# Editing a nanobody against a Peniophora DRBM protein

The target was a DRBM domain-containing protein from an unclassified Peniophora fungus, and the sequence used may be just one domain of it. The site spanned a helix, the strands beside it and nearby loops.

Target sequence: MSEQVPKFSDSIDYIVRLHNYLSRIKQVDKFEWVCSVSGAANNHIHTAQAKLNGEVIAIGTGSARNVAKRLAAYDALSKLEPGQLV

Starting nanobody: QVQLQESGGGLVQPGGSLRLSCAASGDISGFYLMGWYRQAPGHQRELVAVKIDDETEWYTESVKGRFTISRDNARKMVYLQMNSLKPEDTAVYYCNAQLGNPSSEGGYVGYYWGQGTQVTVSS

Folding the sequences together gives this model.
Amino acid sequence: MSEQVPKFSDSIDYIVRLHNYLSRIKQVDKFEWVCSVSGAANNHIHTAQAKLNGEVIAIGTGSARNVAKRLAAYDALSKLEPGQLV
Amino acid sequence: QVQLQESGGGLVQPGGSLRLSCAASGDISGFYLMGWYRQAPGHQRELVAVKIDDETEWYTESVKGRFTISRDNARKMVYLQMNSLKPEDTAVYYCNAQLGNPSSEGGYVGYYWGQGTQVTVSS
């Protein structure tokens, strides 16, 4: 029972790895983060959408914007270039 | 630490319906997000639907109006109701879950996948 997608690791900077991958394939100018905040004043939920060519390809959520972006970056890499997850 | 188990896949005719279920077990207390991906043979895994919180969902364009994601926080379940199924919906459907509490708040960050359940839409 093996996973085809490498497991999420809290020690890997997925945001940087996603940016490096997009730069390597010359797609940085087609990529954007769309971030939002919801929830109660002292219990905010941050959401980060990774958009490529106008399409949402990954969504992450967390108690901080960078956490949400890290989860979304892992998510995006899991489909774009899973080799960058290790 | 978190295990996800999908169920409810099967073979169905075009226009038919299926309801997928995903049960989460383990340490999933606190803040989390759950969703559904799918992957057809020879294709990249694609995001289908995400339940962001009790009032907010996201769907990919090709399933809007046909699929509905919902969750039961007490039972730690997420569901995908799939109506008006088409042959292009044929795929292995994977449940996923995210824990987004930073360690500075006594929580942890994690992302988990289920094992997948096959959905086949064919005449």

Residues are numbered sequentially along each chain, not by an antibody scheme. Every structure and binding outcome here is a prediction, with no measurement behind it.

At the start, the nanobody's CDR1, CDR2 and framework residue L47 covered the target's strands, around I59 and T61. CDR3 reached from the target's loop residue S63 to the helix bearing L71, Y74 and D75, which framework residues also touched. A script chose the edits, and each candidate was compared with the template, the best design up to that point.

## Q to D at position 98

Changing Q to D at position 98, in CDR3, made predicted affinity fall sharply. The glutamine had hydrogen-bonded to the backbone of the target's I59 and T61 and packed against its L71. With aspartate, the model could not place the binder reliably. This shorter, charged side chain has no amide to donate a hydrogen bond, which probably mattered here.

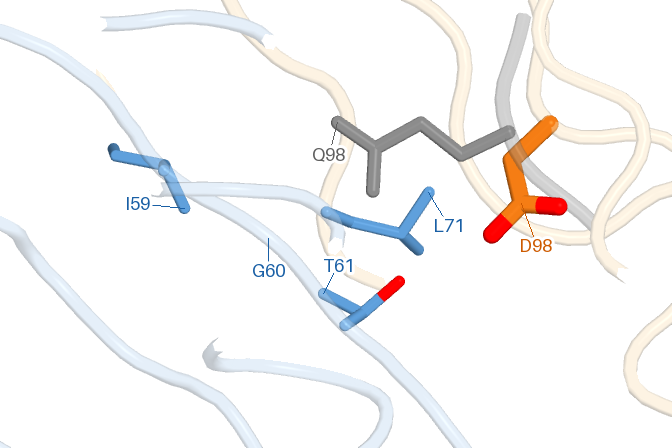
Q to D at position 98 near the target's I59, G60, T61 and L71, with the old side chain gray, the new one orange and target residues blue. The close-ups each come from a single predicted structure, whose polar contacts are dashed; a bond that most other predictions lack is treated as absent in the text.

## N to Q at position 101

With N to Q at position 101, also in CDR3, the candidate was expected to be a weaker binder. Asparagine had only grazed the target's S63, and glutamine made no lasting contact. Elsewhere, the binder's Y111 lost its packing on the target's F8, and its W113 lost a hydrogen bond to the target's Y74. The longer side chain may have unsettled the loop.

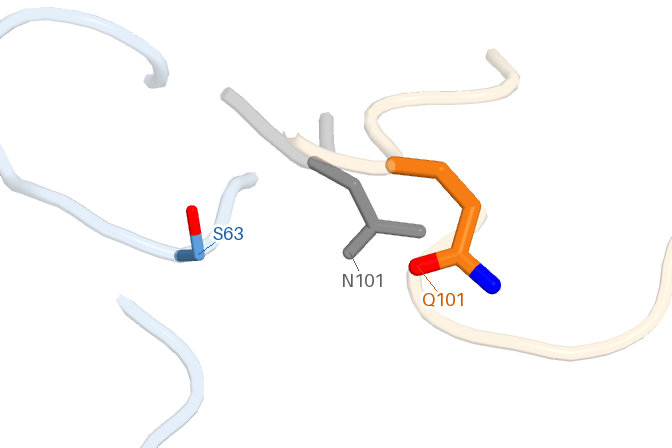
N to Q at position 101, beside the target's S63.

## F to Y at position 31

The CDR1 edit F to Y at position 31 left the nanobody far less likely to bind, by the model. Phenylalanine had rested against the target's I45, T61 and G62, whereas the tyrosine version found no dependable docking arrangement. Tyrosine adds only a hydroxyl, so this patch may lack the room or a polar partner for it.

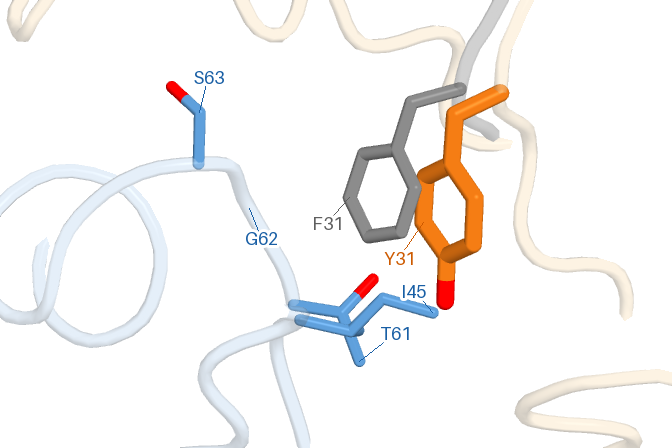
F to Y at position 31, with the target's I45, T61, G62 and S63.

## I to L at position 52

Predicted affinity dropped steeply after I to L at position 52, in CDR2. Isoleucine had made only glancing contact with the target's T47 and T61, and leucine left the complex poorly defined. So little contact hardly explains the loss, though isoleucine's branching near the backbone may have helped shape CDR2.

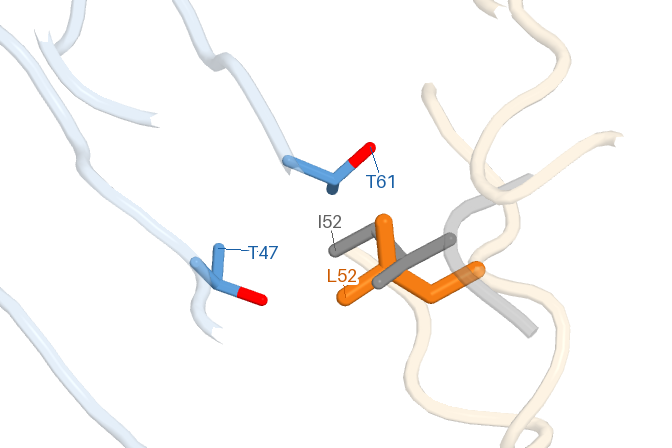
I to L at position 52, near the target's T47 and T61.

## Y to R at position 111

Y to R at position 111, in CDR3, gave a candidate expected to bind much more weakly. Tyrosine had packed against the target's F8, L71, Y74 and D75, and hydrogen-bonded to D75. Arginine could in principle pair with that aspartate, yet no trustworthy binding geometry emerged. A flexible, charged chain was probably a poor substitute for a ring among these largely nonpolar neighbours.

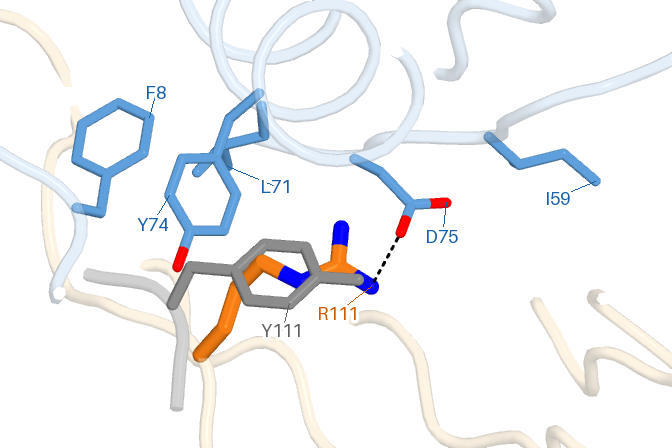
Y to R at position 111, among the target's F8, I59, L71, Y74 and D75.

## P to L at position 102

After P to L at position 102, in CDR3, predicted affinity fell. Proline had leaned on the target's S63. Leucine hydrogen-bonded to S63 through its backbone and packed against the target's V67, but the binder's W113 lost its bond to the target's Y74. Proline's rigidity may have been worth more than the new contacts.

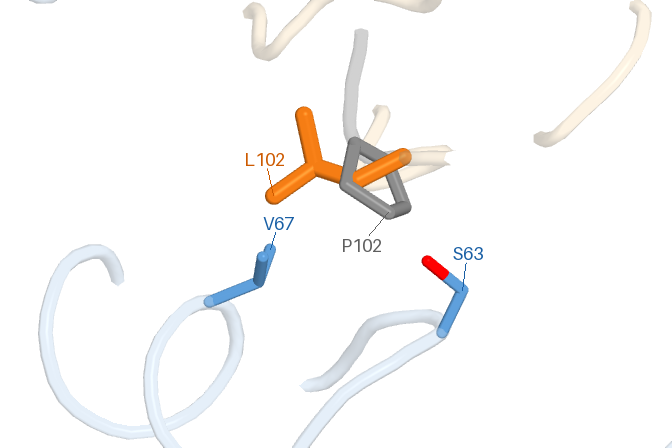
P to L at position 102, with the target's S63 and V67.

## G to D at position 110

The model rated binding far less likely with G to D at position 110. This CDR3 glycine had just brushed the target's F8 and L71, and the aspartate variant could not be docked with confidence. Any side chain might crowd this spot, which lies between the binder's well-packed V109 and Y111.

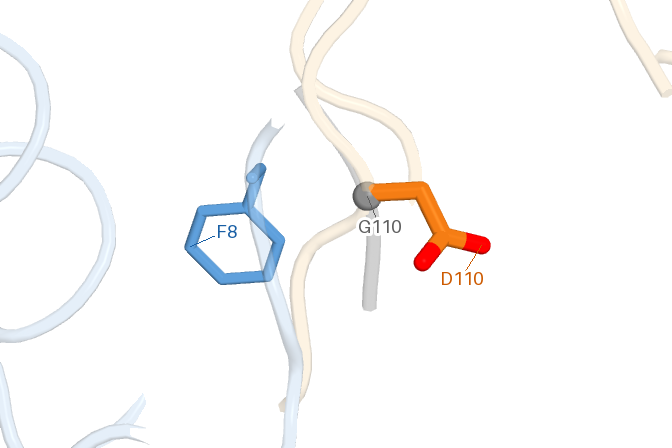
G to D at position 110 near the target's F8, with the variant laid onto the earlier design's pose.

## G to H at position 100

A weaker binder was expected from G to H at position 100, in CDR3. Glycine's backbone had hydrogen-bonded to the target's S63, including to its backbone. Histidine instead packed against the target's G62 and S63. The binder's V109 also came off the target's V67, and its W113 lost the bond to Y74. The ring may have prevented a close backbone approach.

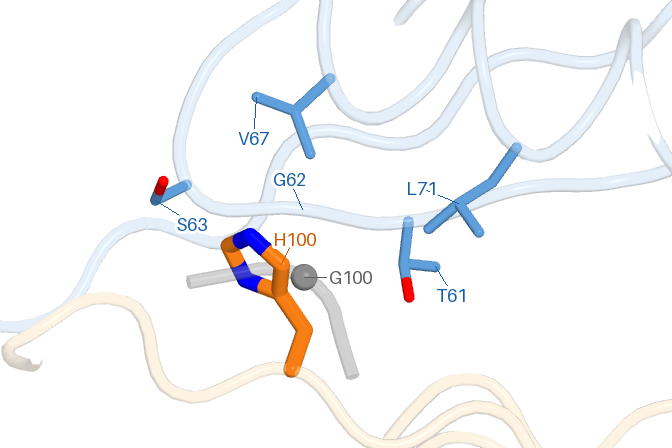
G to H at position 100, with the target's T61, G62, S63, V67 and L71.

## G to T at position 110

G to T at position 110 brought a large fall in predicted affinity. Where glycine had sat lightly by the target's F8 and L71, threonine left the binder's placement uncertain. Since neutral threonine fared like aspartate, charge alone was an unlikely cause. CDR3 may need glycine's small size or backbone freedom here.

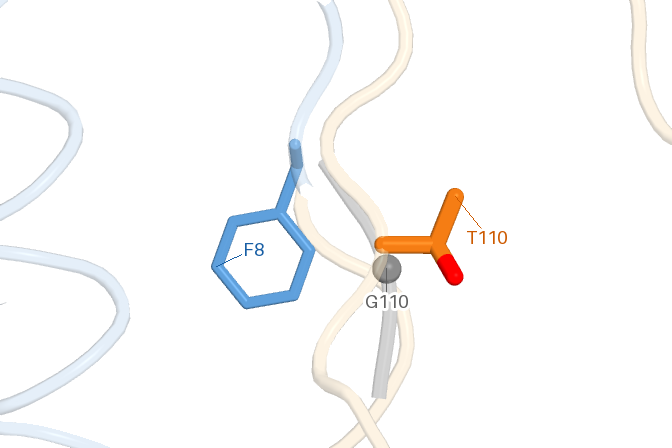
G to T at position 110 near the target's F8, shown with the variant superimposed on the earlier design's pose.

## V to P at position 50

The candidate carrying V to P at position 50, in CDR2, was expected to be a far weaker binder. Valine had packed on the target's I59, and proline yielded no convincing complex. Proline restricts the backbone and lacks its hydrogen-bond donor, so it may have distorted the binder strand facing I59.

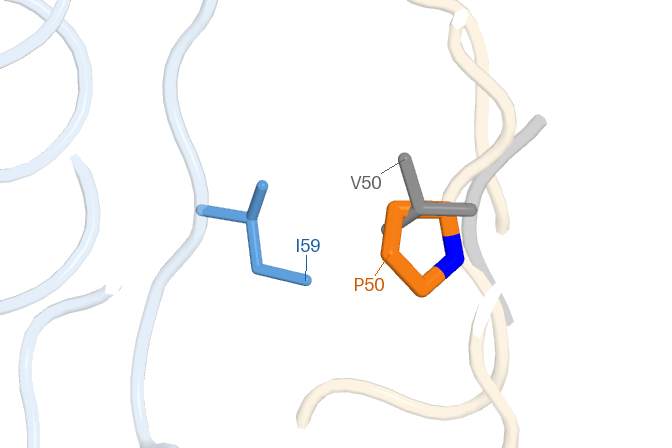
V to P at position 50 by the target's I59, with the variant overlaid on the earlier design's pose.

## L to F at position 99

Swapping L to F at position 99, in CDR3, lowered predicted affinity greatly. Leucine had scarcely reached the target's L71, and with phenylalanine the model settled on no clear binding mode. The contacts leave this unexplained, although a bulkier ring might have disturbed the neighbouring binder residues Q98 and G100.

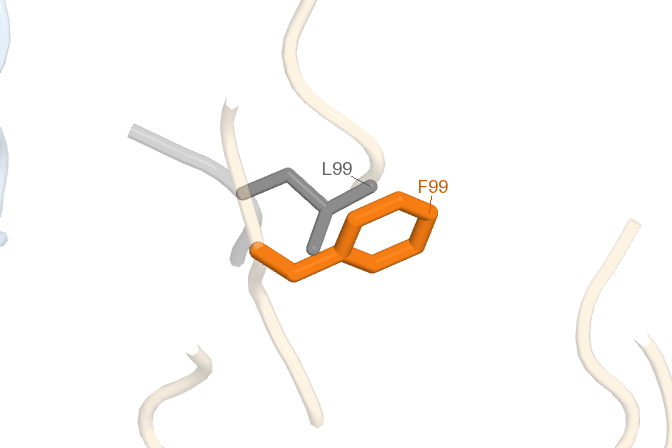
L to F at position 99, with no target residue close enough to be drawn.

## E to T at position 105

By the model, E to T at position 105 made binding much less likely. This CDR3 glutamate had been in marginal contact with the target's S63, and the threonine variant had no reliable fit. Lost reach or altered loop shape could be responsible, but so faint a contact gave little to go on.

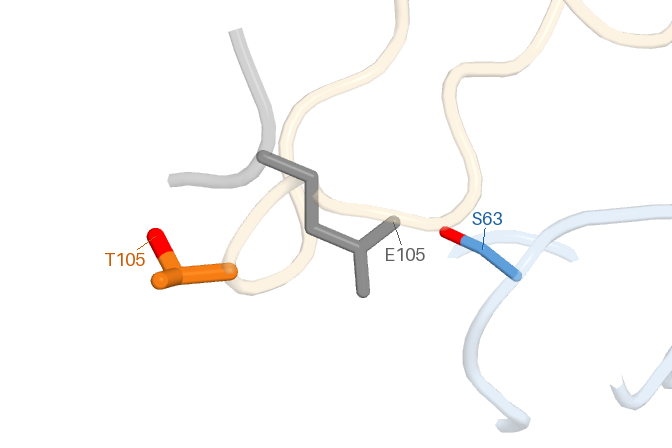
E to T at position 105 near the target's S63, with the variant placed on the earlier design's pose.

## G to Y at position 100

Predicted affinity declined with G to Y at position 100. Tyrosine packed on the target's T61, G62 and V67, but glycine's backbone hydrogen bonding to S63 disappeared. The binder's V109 lost the target's F8 and V67, and its W113 again lost the bond to Y74. As with histidine, added packing apparently could not repay the lost backbone fit.

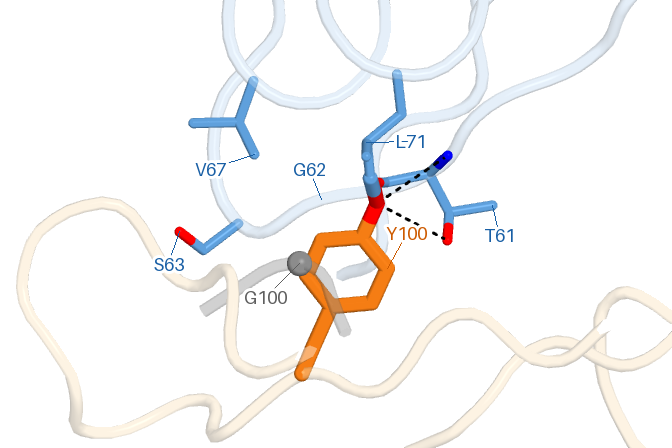
G to Y at position 100, alongside the target's T61, G62, S63, V67 and L71.

## L to F at position 33

A much weaker binder was predicted for L to F at position 33, in CDR1. Both leucine and phenylalanine packed against the target's T61, so the contacts did not account for the difference. The larger ring may have fitted awkwardly against the strand.

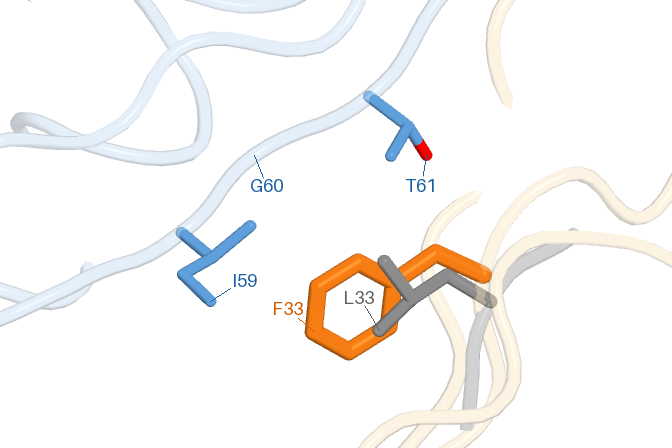
L to F at position 33, facing the target's I59, G60 and T61.

## E to G at position 55

With E to G at position 55, in CDR2, predicted affinity rose, and this candidate became the template. Neither residue held a lasting contact with the target. However, the binder's Y32 now packed on the target's G62 and S63, and its I52 on T61. Glycine may have eased the CDR2 turn, letting nearby residues settle closer.

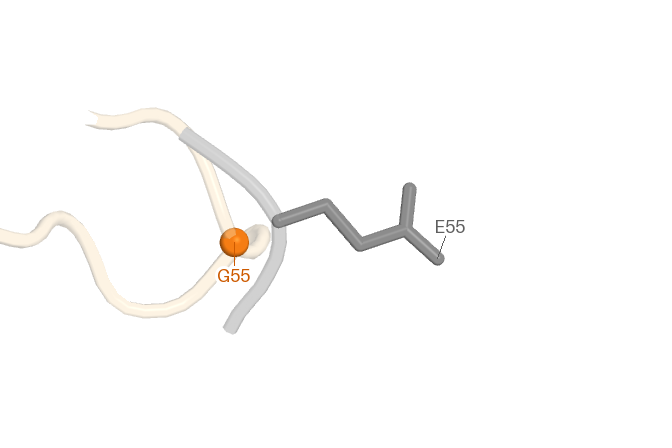
E to G at position 55, where no target residue lies near enough to be drawn.

## W to F at position 58

W to F at position 58, in CDR2, was expected to bind far more weakly than the new template. Phenylalanine kept tryptophan's packing on the target's V56 and I59 and added Q49, but the nanobody shifted. Its Y37 gained packing on the target's K79 and its Q98 a hydrogen bond to T61, while its G100 lost the bonding to S63 and its V109 left F8. The larger ring may have held the binder in register.

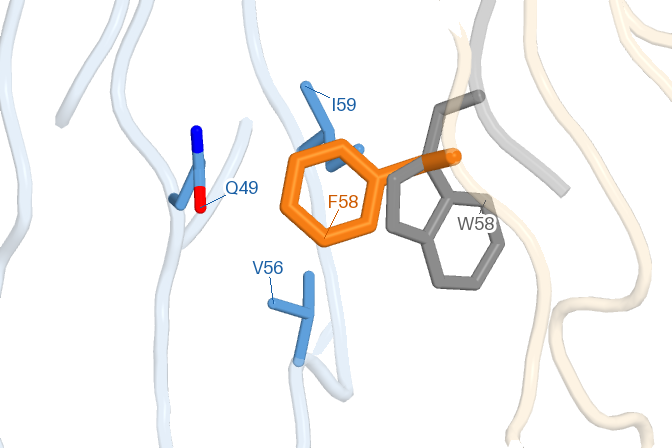
W to F at position 58, with the target's Q49, V56 and I59.

## L to T at position 33

The edit L to T at position 33 gave an expected stronger binder, which became the template and retained G55. In the previous template, leucine had packed on the target's I59 and T61. Threonine gave up I59 but both packed on and hydrogen-bonded to T61, while the binder's D54 stopped packing on the target's S38. Taken with the phenylalanine result, this suggested that a small, polar side chain suited the spot.

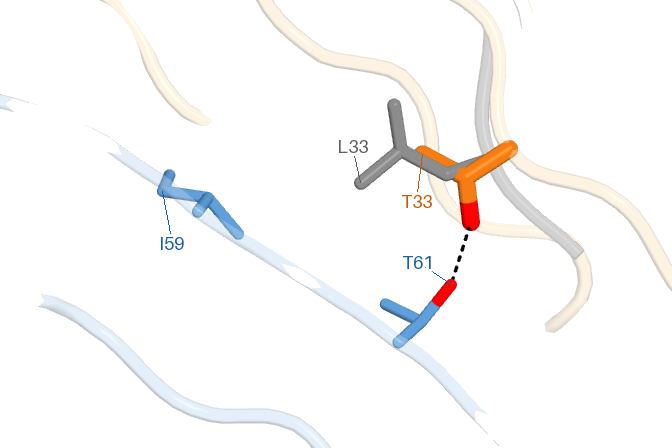
L to T at position 33, next to the target's I59 and T61.

## G to L at position 107

Predicted affinity fell a long way with G to L at position 107, in CDR3. Neither residue touched the target consistently, yet the binder's W113 lost its hydrogen bond to the target's Y74. The effect was presumably indirect, perhaps through a loop shape that needed glycine.

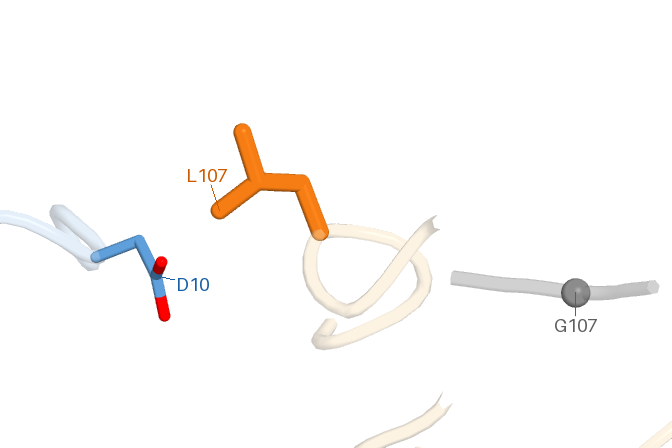
G to L at position 107 near the target's D10, with the old binder laid onto the new pose.

## Y to K at position 111

Y to K at position 111 made the nanobody much less likely to bind, by the model. Lysine formed a salt bridge with the target's D75 and packed on L71, Y74 and D75, but lacked tyrosine's contact with F8. Hydrogen bonds also vanished from the binder's Q44, Q98 and G100 to the backbone of the target's K79, I59 and S63, respectively. As with arginine, positive charge seemed unable to replace the ring.

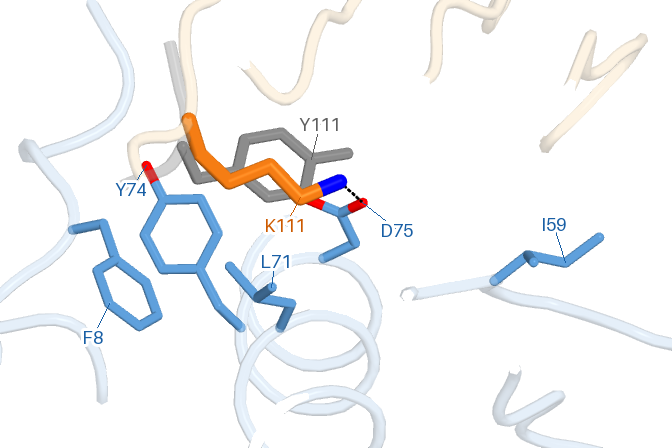
Y to K at position 111, surrounded by the target's F8, I59, L71, Y74 and D75.

## The resulting design

The best design overall carried E to G at position 55 and L to T at position 33. It was expected to be a stronger binder than the starting nanobody, with moderate confidence in its modelled interface.

Final nanobody: QVQLQESGGGLVQPGGSLRLSCAASGDISGFYTMGWYRQAPGHQRELVAVKIDDGTEWYTESVKGRFTISRDNARKMVYLQMNSLKPEDTAVYYCNAQLGNPSSEGGYVGYYWGQGTQVTVSS

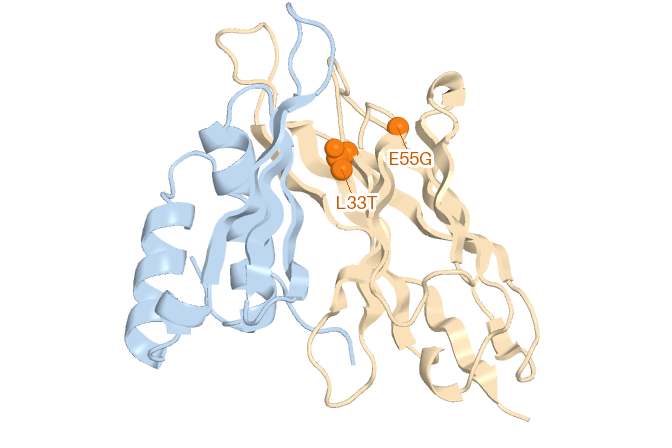
The whole final complex, with the target pale blue, the binder pale orange and the side chains that differ from the start as orange spheres.

## What this target wants from a binder

Along the target's strands, the predictions favored nonpolar binder residues of specific shapes: F31 against I45, T61 and G62, V50 against I59, W58 against V56 and I59, and I52 against T61. The target's T61 also suited a small hydrogen-bonding partner, the binder's T33, while glycine at position 55 seemed to help indirectly.

In CDR3, they favored Q98's amide for the target's strand backbone, a bare glycine at position 100 for its S63, and Y111's ring and hydroxyl for its F8, L71, Y74 and D75. The binder's V109 and framework residues Y37, Q44, L47 and W113 also contributed contacts, though they were never edited.

The predictions argued against replacing the glycines at positions 100, 107 and 110, putting proline at 50 or extra bulk at 33, and trading Y111 for a positive charge. Even conservative swaps and edits to CDR3 residues with little target contact were costly in the model, and a new local contact often came with losses elsewhere.